Designing a minibinder for a VRR-NUC domain protein

The target was a VRR-NUC domain-containing protein from Lachnospiraceae bacterium MD335, or possibly one domain of it. The site consisted mainly of strands and loops near its C-terminus, where aromatic side chains were bordered by charged ones.

Target sequence: MNLRNMKRGEDTEQIKVMRWAAGAECRYPELRWLYHVPNGGSRDSAEAIKLKNMGVKRGVSDLCLPFPHGRYHGLYIEMKYGRNRTTKEQAEFLRDMSDAGHCVAVCHDAQSAAGLIEQYINLPENGLVSFSVLKEFSCFWDEDGICHIKLPGPFA

Starting minibinder, 77 residues: QSEEERLKENIERHEKEIPIHIEELLKNKNPKILAKTRALKKKFDDVKKSSLSAKEKVKLLAAIFEEAFDIKQEAAQ

Predicted starting complex, target first:
Amino acid sequence: MNLRNMKRGEDTEQIKVMRWAAGAECRYPELRWLYHVPNGGSRDSAEAIKLKNMGVKRGVSDLCLPFPHGRYHGLYIEMKYGRNRTTKEQAEFLRDMSDAGHCVAVCHDAQSAAGLIEQYINLPENGLVSFSVLKEFSCFWDEDGICHIKLPGPFA
Amino acid sequence: QSEEERLKENIERHEKEIPIHIEELLKNKNPKILAKTRALKKKFDDVKKSSLSAKEKVKLLAAIFEEAFDIKQEAAQ
């Protein structure tokens, strides 16, 4: 699978997450503020320079839910597709956010991201996300100590 | 937290969690799944016994963990 197909798959899964979130606002009003940080995109060098000067940062995760739940100050999700791995900058951001008390993960499909978001929102006071409770999602730790979440079946 | 402490924690987590998935998969009745799982178990045991640096060890353990996930996905089909 080439890089163009991986980006298209990531974008499709991210769009599915946002559609799920819009539909789930009736149950979880804060999902109105689940937002995307656009860190990729334009190849126009003038626009890229402007965005960098405006504070765009390499490695910032794709999705943020900026509401505290359980012990966490917020939730950051890096979206991936297939066997794609985080870049060095993405891994550094996630590690720094985890060390700062945020919940972080790499999600390889929309259903795993939605499942994580729903568990996060429903955390009891002082609770932590349990990656073992996500057993129907396969959770594995990468070499940087970040949890990756994948579904065994198709997400329709 | 230092890089050395993070690597140690990551290695310990992998060494604790990978066998749980391997033991689950060894209960599978499909000979193809069993063969893959036994090969994976040998890889895991070899890495665990190795004298590799912590950095190289965690890299190999992470790859083994992902392979365990791939086998679980295949077994679920």

All structures and binding effects below were computed, and would need confirming by experiment.

The starting binder used helices 1 and 3. On helix 1, Arg13, His14 and Glu17 gathered around target Trp141. On helix 3, Phe65 and Phe69 lay against target Phe140, Glu66 formed salt bridges with target Arg83, Arg85 and Lys150, and Asp70 also paired with target Arg83. Each mutant was made from, and compared with, the best design so far, called the template.

1. E66D, on helix 3, ranked far worse than the starting design. Aspartate kept the charge but was a methylene shorter, so it may have failed to reach the basic target residues that glutamate had bridged. The mutant could not be placed reliably on the target, leaving that explanation unconfirmed.

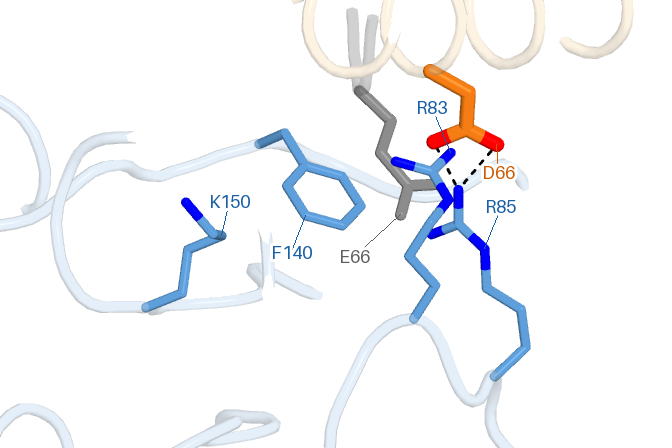
E66D beside target Arg83, Arg85, Phe140 and Lys150, with the old side chain gray, the new one orange and target residues blue. Here and below, any dashes link polar atoms that lie close in one sampled model; the description keeps to bonds found in a majority of the models.

2. R13Q+E17D+D70E was strongly disfavored by the calculation. The replacements altered both helices at once, changing two partners of target Trp141 and a salt-bridge partner of target Arg83. No dependable bound model emerged, and the blame could not be assigned to any one change.

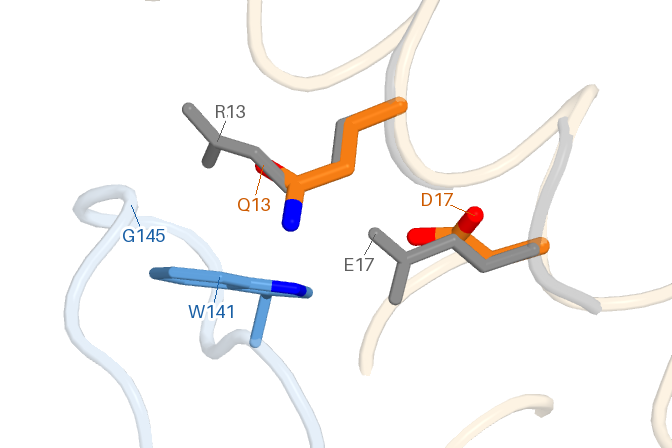
R13Q and E17D near target Trp141 and Gly145, with the mutant overlaid on the template's pose.

3. K72R, on helix 3, was predicted to improve binding and became the template. Lysine had made no lasting contact, whereas arginine hydrogen-bonded to target Ser138 and rested against target Phe155. Its flat guanidinium group probably suited this mix of polar and aromatic partners. Binder Glu24 also gained contact with target Phe155, and binder Phe69 with target Cys139.

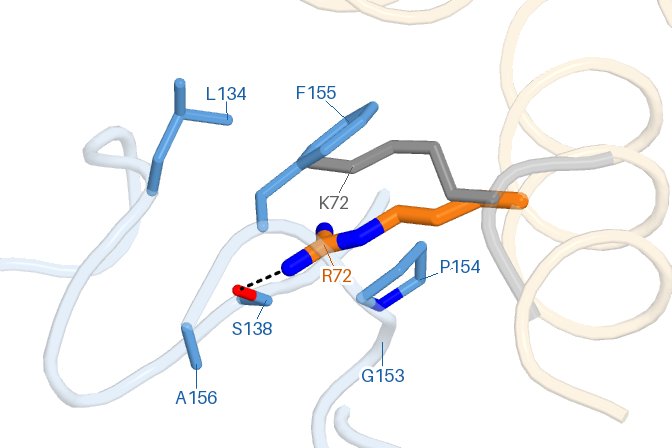
K72R with target Ser138, Gly153, Pro154 and Phe155.

4. H14N+P19G+A62Y outperformed the template in silico, and all three replacements were carried forward. On helix 3, Ala62 had touched target Asp142 and Glu143, while the larger tyrosine lay against target Arg85 and Phe140 and hydrogen-bonded to target His148. On helix 1, Asn14 kept histidine's bond to the backbone of target Trp141 and added contact with target Phe140. Position 19 stayed off the interface. The whole binder shifted, with its Glu17 gaining a hydrogen bond to target Ser138, its Arg6 losing a salt bridge and its Asn10 losing hydrogen bonds. Fuller coverage of target Phe140 may have helped, but no replacement was isolated.

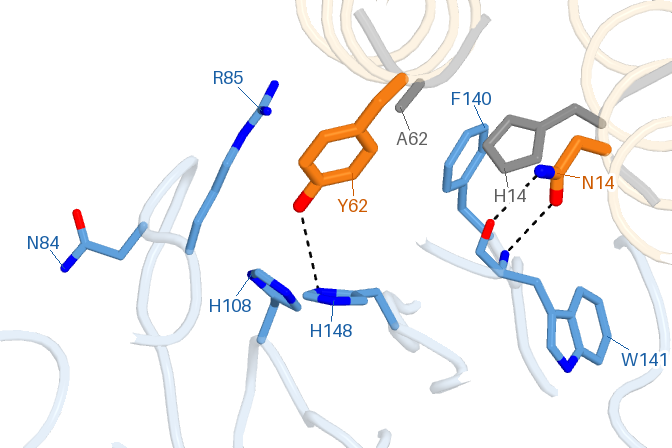
A62Y and H14N with target Arg85, Phe140, Trp141 and His148, the old binder overlaid on the new pose.

5. E17V, on helix 1, lowered the predicted affinity. Glutamate had touched target Val133 and hydrogen-bonded to target Ser138 and the backbone of target Cys139. Valine only grazed the latter two, and its short, nonpolar side chain could accept no hydrogen bonds, which probably explained the loss.

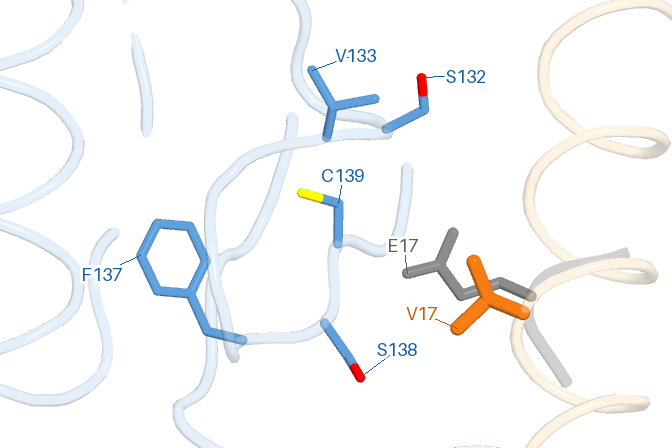
E17V beside target Val133, Ser138 and Cys139.

6. Y62H ranked about level with the template, so tyrosine stayed. Histidine preserved the contacts with target Arg85 and Phe140 but lacked the hydrogen bond to target His148. This suggested that the ring mattered more than the hydroxyl.

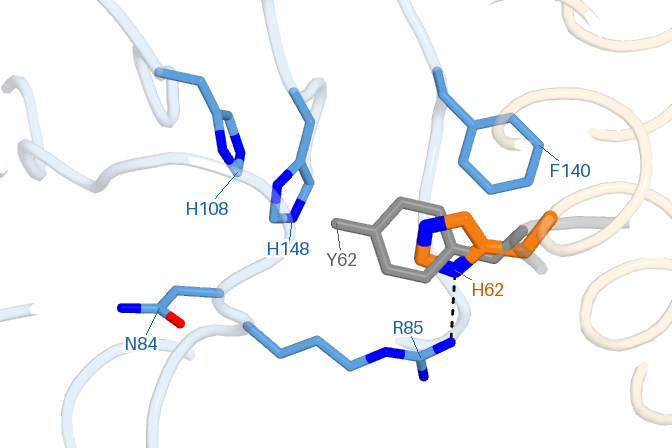
Y62H among target Arg85, Phe140 and His148.

7. R72M left predicted affinity essentially unchanged and was not kept. In the shifted pose, arginine had lain along target Pro152, Gly153 and Phe155, bonding to the glycine's backbone. Methionine only brushed this region, and binder Glu17 lost its bond to target Ser138. The contacts did not explain why these losses were tolerated.

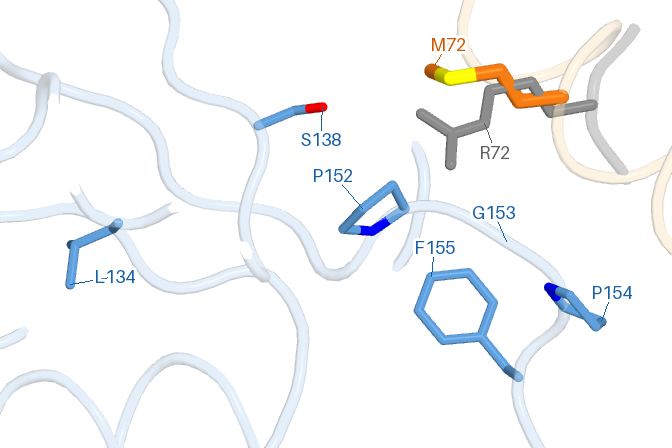
R72M with target Ser138, Pro152, Gly153 and Phe155.

8. R72Q was neither favored nor disfavored, and arginine remained. Glutamine still touched target Pro152 and Phe155 and bonded to the backbone of target Gly153, although binder Glu17 and His21 lost hydrogen bonds. Together with the methionine result, this implied that binder position 72 did not need a positive charge in this template.

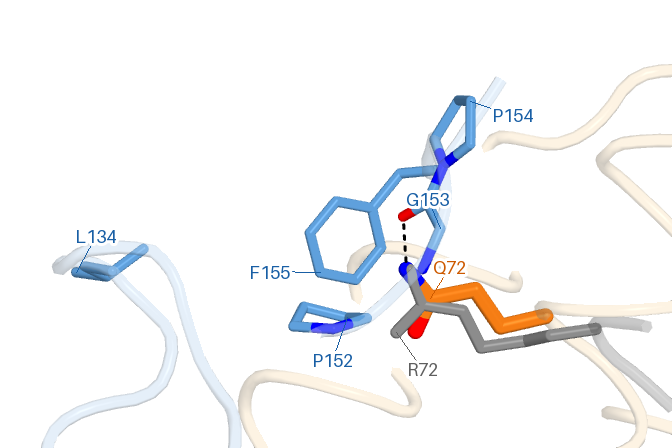
R72Q beside target Pro152, Gly153 and Phe155.

9. E17V+K55Y was predicted to impair binding severely. The mutant gave no trustworthy pose. It again removed the glutamate that bonded to target Ser138 and Cys139, and put a bulky ring on helix 3 where lysine had just reached target Glu143. Since E17V alone had cost less, tyrosine probably added to the damage, at least in this pairing.

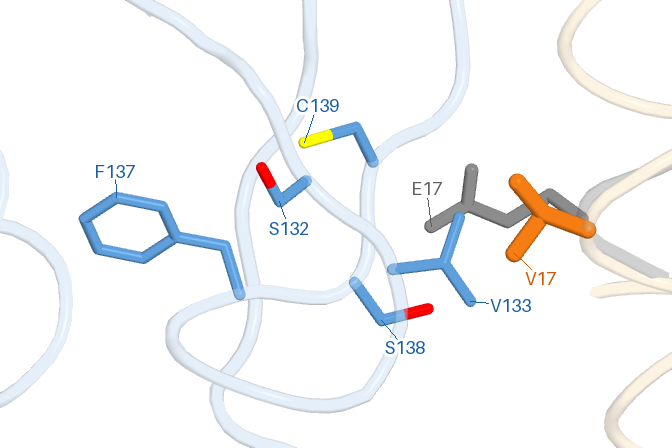
E17V near target Val133, Ser138 and Cys139, with the mutant overlaid on the template's pose.

10. R13L+V58I ranked better, and both replacements entered the template. Leucine on helix 1 lay against target Trp141, as arginine had, and isoleucine on helix 3 kept valine's contacts with target Phe140, Asp142 and Glu143. With the partners unchanged, the contacts gave no clear reason for the gain. A snugger nonpolar fit against the aromatic rings was plausible, from either replacement or both.

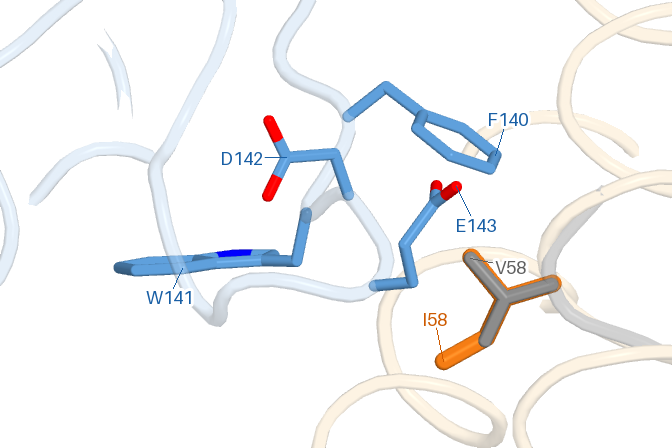
V58I with target Phe140, Trp141, Asp142 and Glu143.

11. F65M, on helix 3, underperformed in silico. Phenylalanine had spanned target Ser138, Cys139, Phe140 and Lys150, of which methionine retained only Phe140. Binder Ile58 also lost contact with that target ring, though binder Ile18 gained it. A flexible chain seemed unable to cover this strand surface as well as a broad, flat ring.

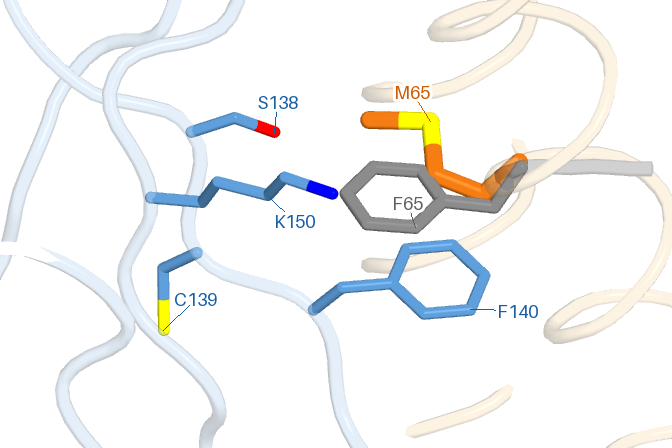
F65M against target Ser138, Cys139, Phe140 and Lys150.

12. With E24K, on helix 1, predicted affinity was much lower. Glutamate's only partner had been target Phe155, and the mutant had no reliably modelled position on the target. Reversing the charge may have upset the wider electrostatics, but the known contact did not account for so large a drop.

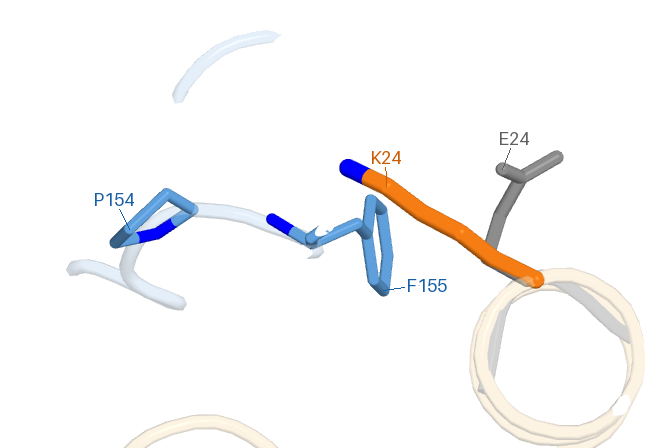
E24K near target Pro154 and Phe155, with the mutant overlaid on the template's pose.

13. E66D, made again on the current template, was favored by the calculation and carried forward. By now binder Glu66 touched target Arg83 and had a salt bridge only with target Arg85. Aspartate kept both and added a bridge to target Lys150. Binder Ile20 gained contact with target Pro154 and Phe155, and binder His21 with that proline, while binder Arg72 gave up part of its hold on the loop. The same replacement had ranked far worse in mutant 1, so the intervening changes, perhaps through the shift in pose, had apparently altered which length fitted.

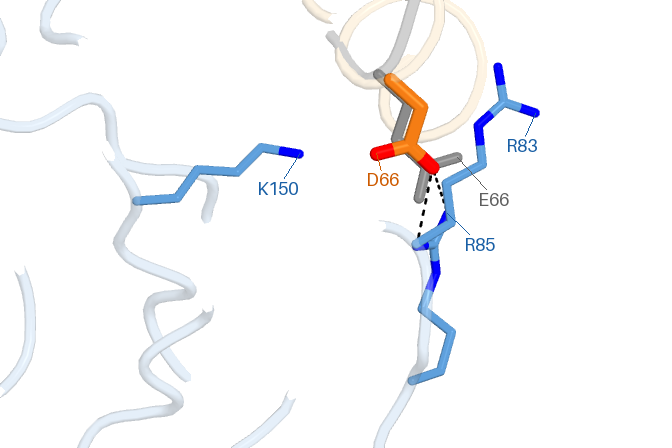
E66D among target Arg83, Arg85 and Lys150.

14. Y62L+D66I+F69Q, all on helix 3, ranked far worse. Leucine kept only target Phe140 among tyrosine's partners, and isoleucine lost the salt bridges to target Arg85 and Lys150. Glutamine touched target Phe155, where phenylalanine had covered target Ser138, Lys150 and Pro152. Removing two rings and a complementary charge probably undermined the center of the interface, though the separate costs were unknown.

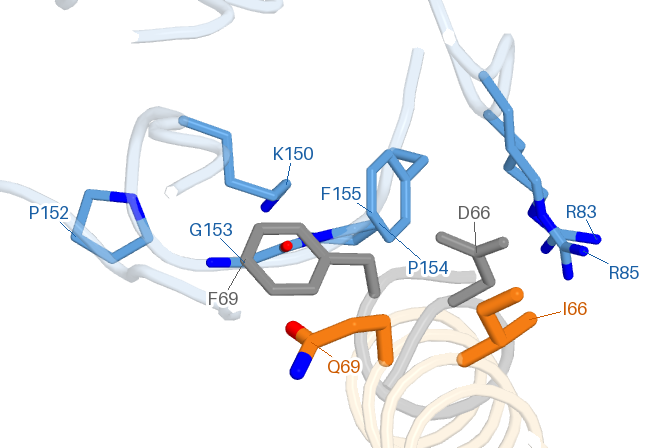
F69Q and D66I with target Arg83, Arg85, Lys150, Pro152 and Phe155.

15. E17T+Q73N was predicted to impair binding. Threonine only skimmed target Ser138 and Cys139, forming neither of glutamate's hydrogen bonds, and binder Ile20 and His21 lost contact with target Pro154. Position 73 on helix 3 had no persistent partner before or after, making threonine the likelier cause.

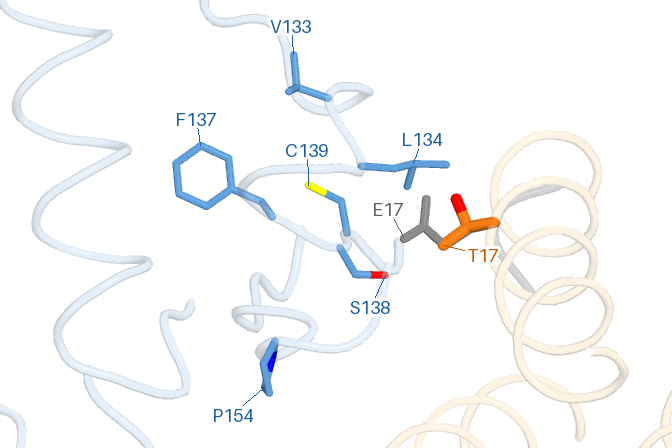
E17T beside target Val133, Ser138, Cys139 and Pro154.

16. A63D, on helix 3, made no appreciable difference to the ranking and was not retained. Alanine had scarcely reached target Arg85, while aspartate formed a salt bridge with it. That arginine already paired with binder Asp66, so a second acid may have gained little over the cost of shedding its water.

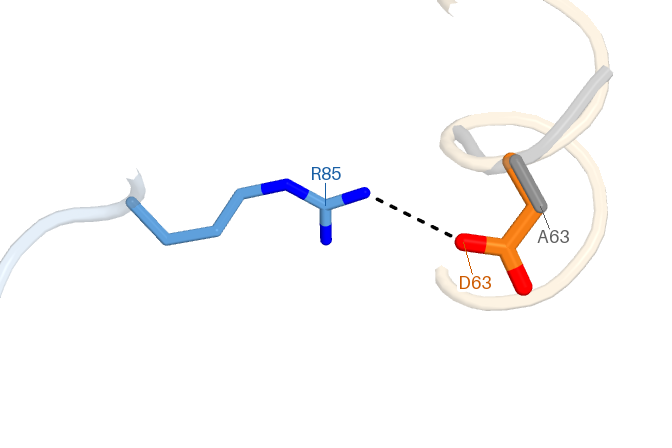
A63D next to target Arg85.

17. K16A, on helix 1, performed about as well as the template, which stayed unchanged. Neither side chain engaged the target consistently, which probably explained the tolerance. Binder Glu24 lost its contact with target Phe155 at no evident cost, suggesting that mutant 12 had suffered from more than losing this contact.

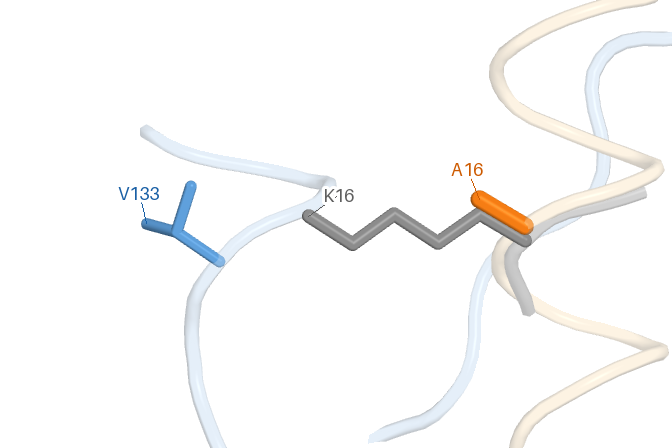
K16A with target Val133.

18. K16A+A63D+Q73N also ranked alongside the template and was not adopted. Binder Asp63 again bridged to target Arg85, while binder positions 16 and 73 stayed off the interface. Combining the two neutral replacements revealed no hidden benefit, and the tolerance of Q73N here pointed further to threonine as the problem in mutant 15.

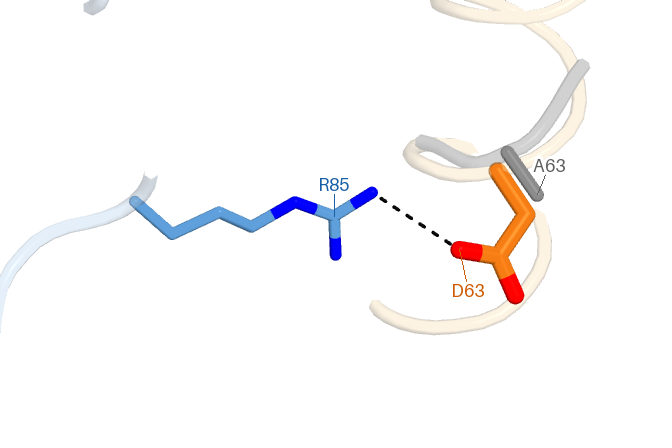
A63D in the triple mutant, beside target Arg85.

19. I11V+E17T, both on helix 1, was disfavored by the calculation. Binder position 11 had no regular target partner in either form. Threonine touched target Val133 but lost the bonds to target Ser138 and Cys139, and binder Ile20 and His21 again parted from target Pro154. Polarity alone seemed insufficient without glutamate's reach and carboxylate.

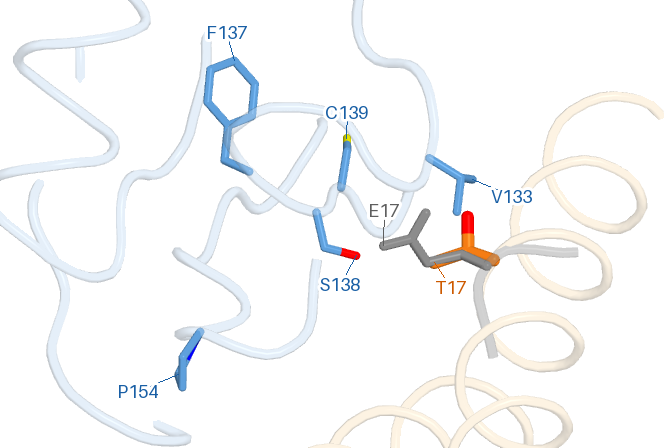
E17T with target Val133, Phe137, Ser138, Cys139 and Pro154.

The best design overall was mutant 13, carrying R13L+H14N+P19G+V58I+A62Y+E66D+K72R. It ranked far better than the start, and its interface was predicted with confidence.

Final sequence: QSEEERLKENIELNEKEIGIHIEELLKNKNPKILAKTRALKKKFDDVKKSSLSAKEKIKLLYAIFDEAFDIRQEAAQ

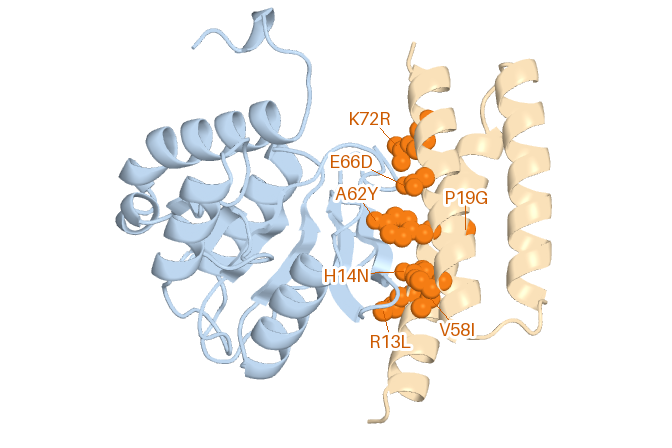
The final complex, with the target pale blue, the binder pale orange and side chains that differ from the start as orange spheres.

The predictions favored a binder that covered target Phe140 and Trp141 with mostly nonpolar side chains. Helix 3 supplied Ile58 and rings at positions 62, 65 and 69. Tyrosine and histidine served about equally at 62, and phenylalanine outperformed methionine at 65. Helix 1 placed Leu13 against target Trp141, with binder Asn14 bonding to that residue's backbone.

Around this core, the calculation favored glutamate at binder position 17, reaching target Ser138 and Cys139, and an acid at binder position 66 facing target Arg85 and Lys150, with its best length depending on the template. Binder Asp70 paired with target Arg83. At binder position 72, beside the target's terminal loop, arginine ranked above lysine, and glutamine or methionine later did about as well as arginine.

The changes to avoid, by these predictions, were shorter side chains at binder position 17, lysine at 24, loss of the ring at 65, and removal of the rings and acid at 62, 66 and 69 together. An extra salt bridge from position 63 brought no predicted gain.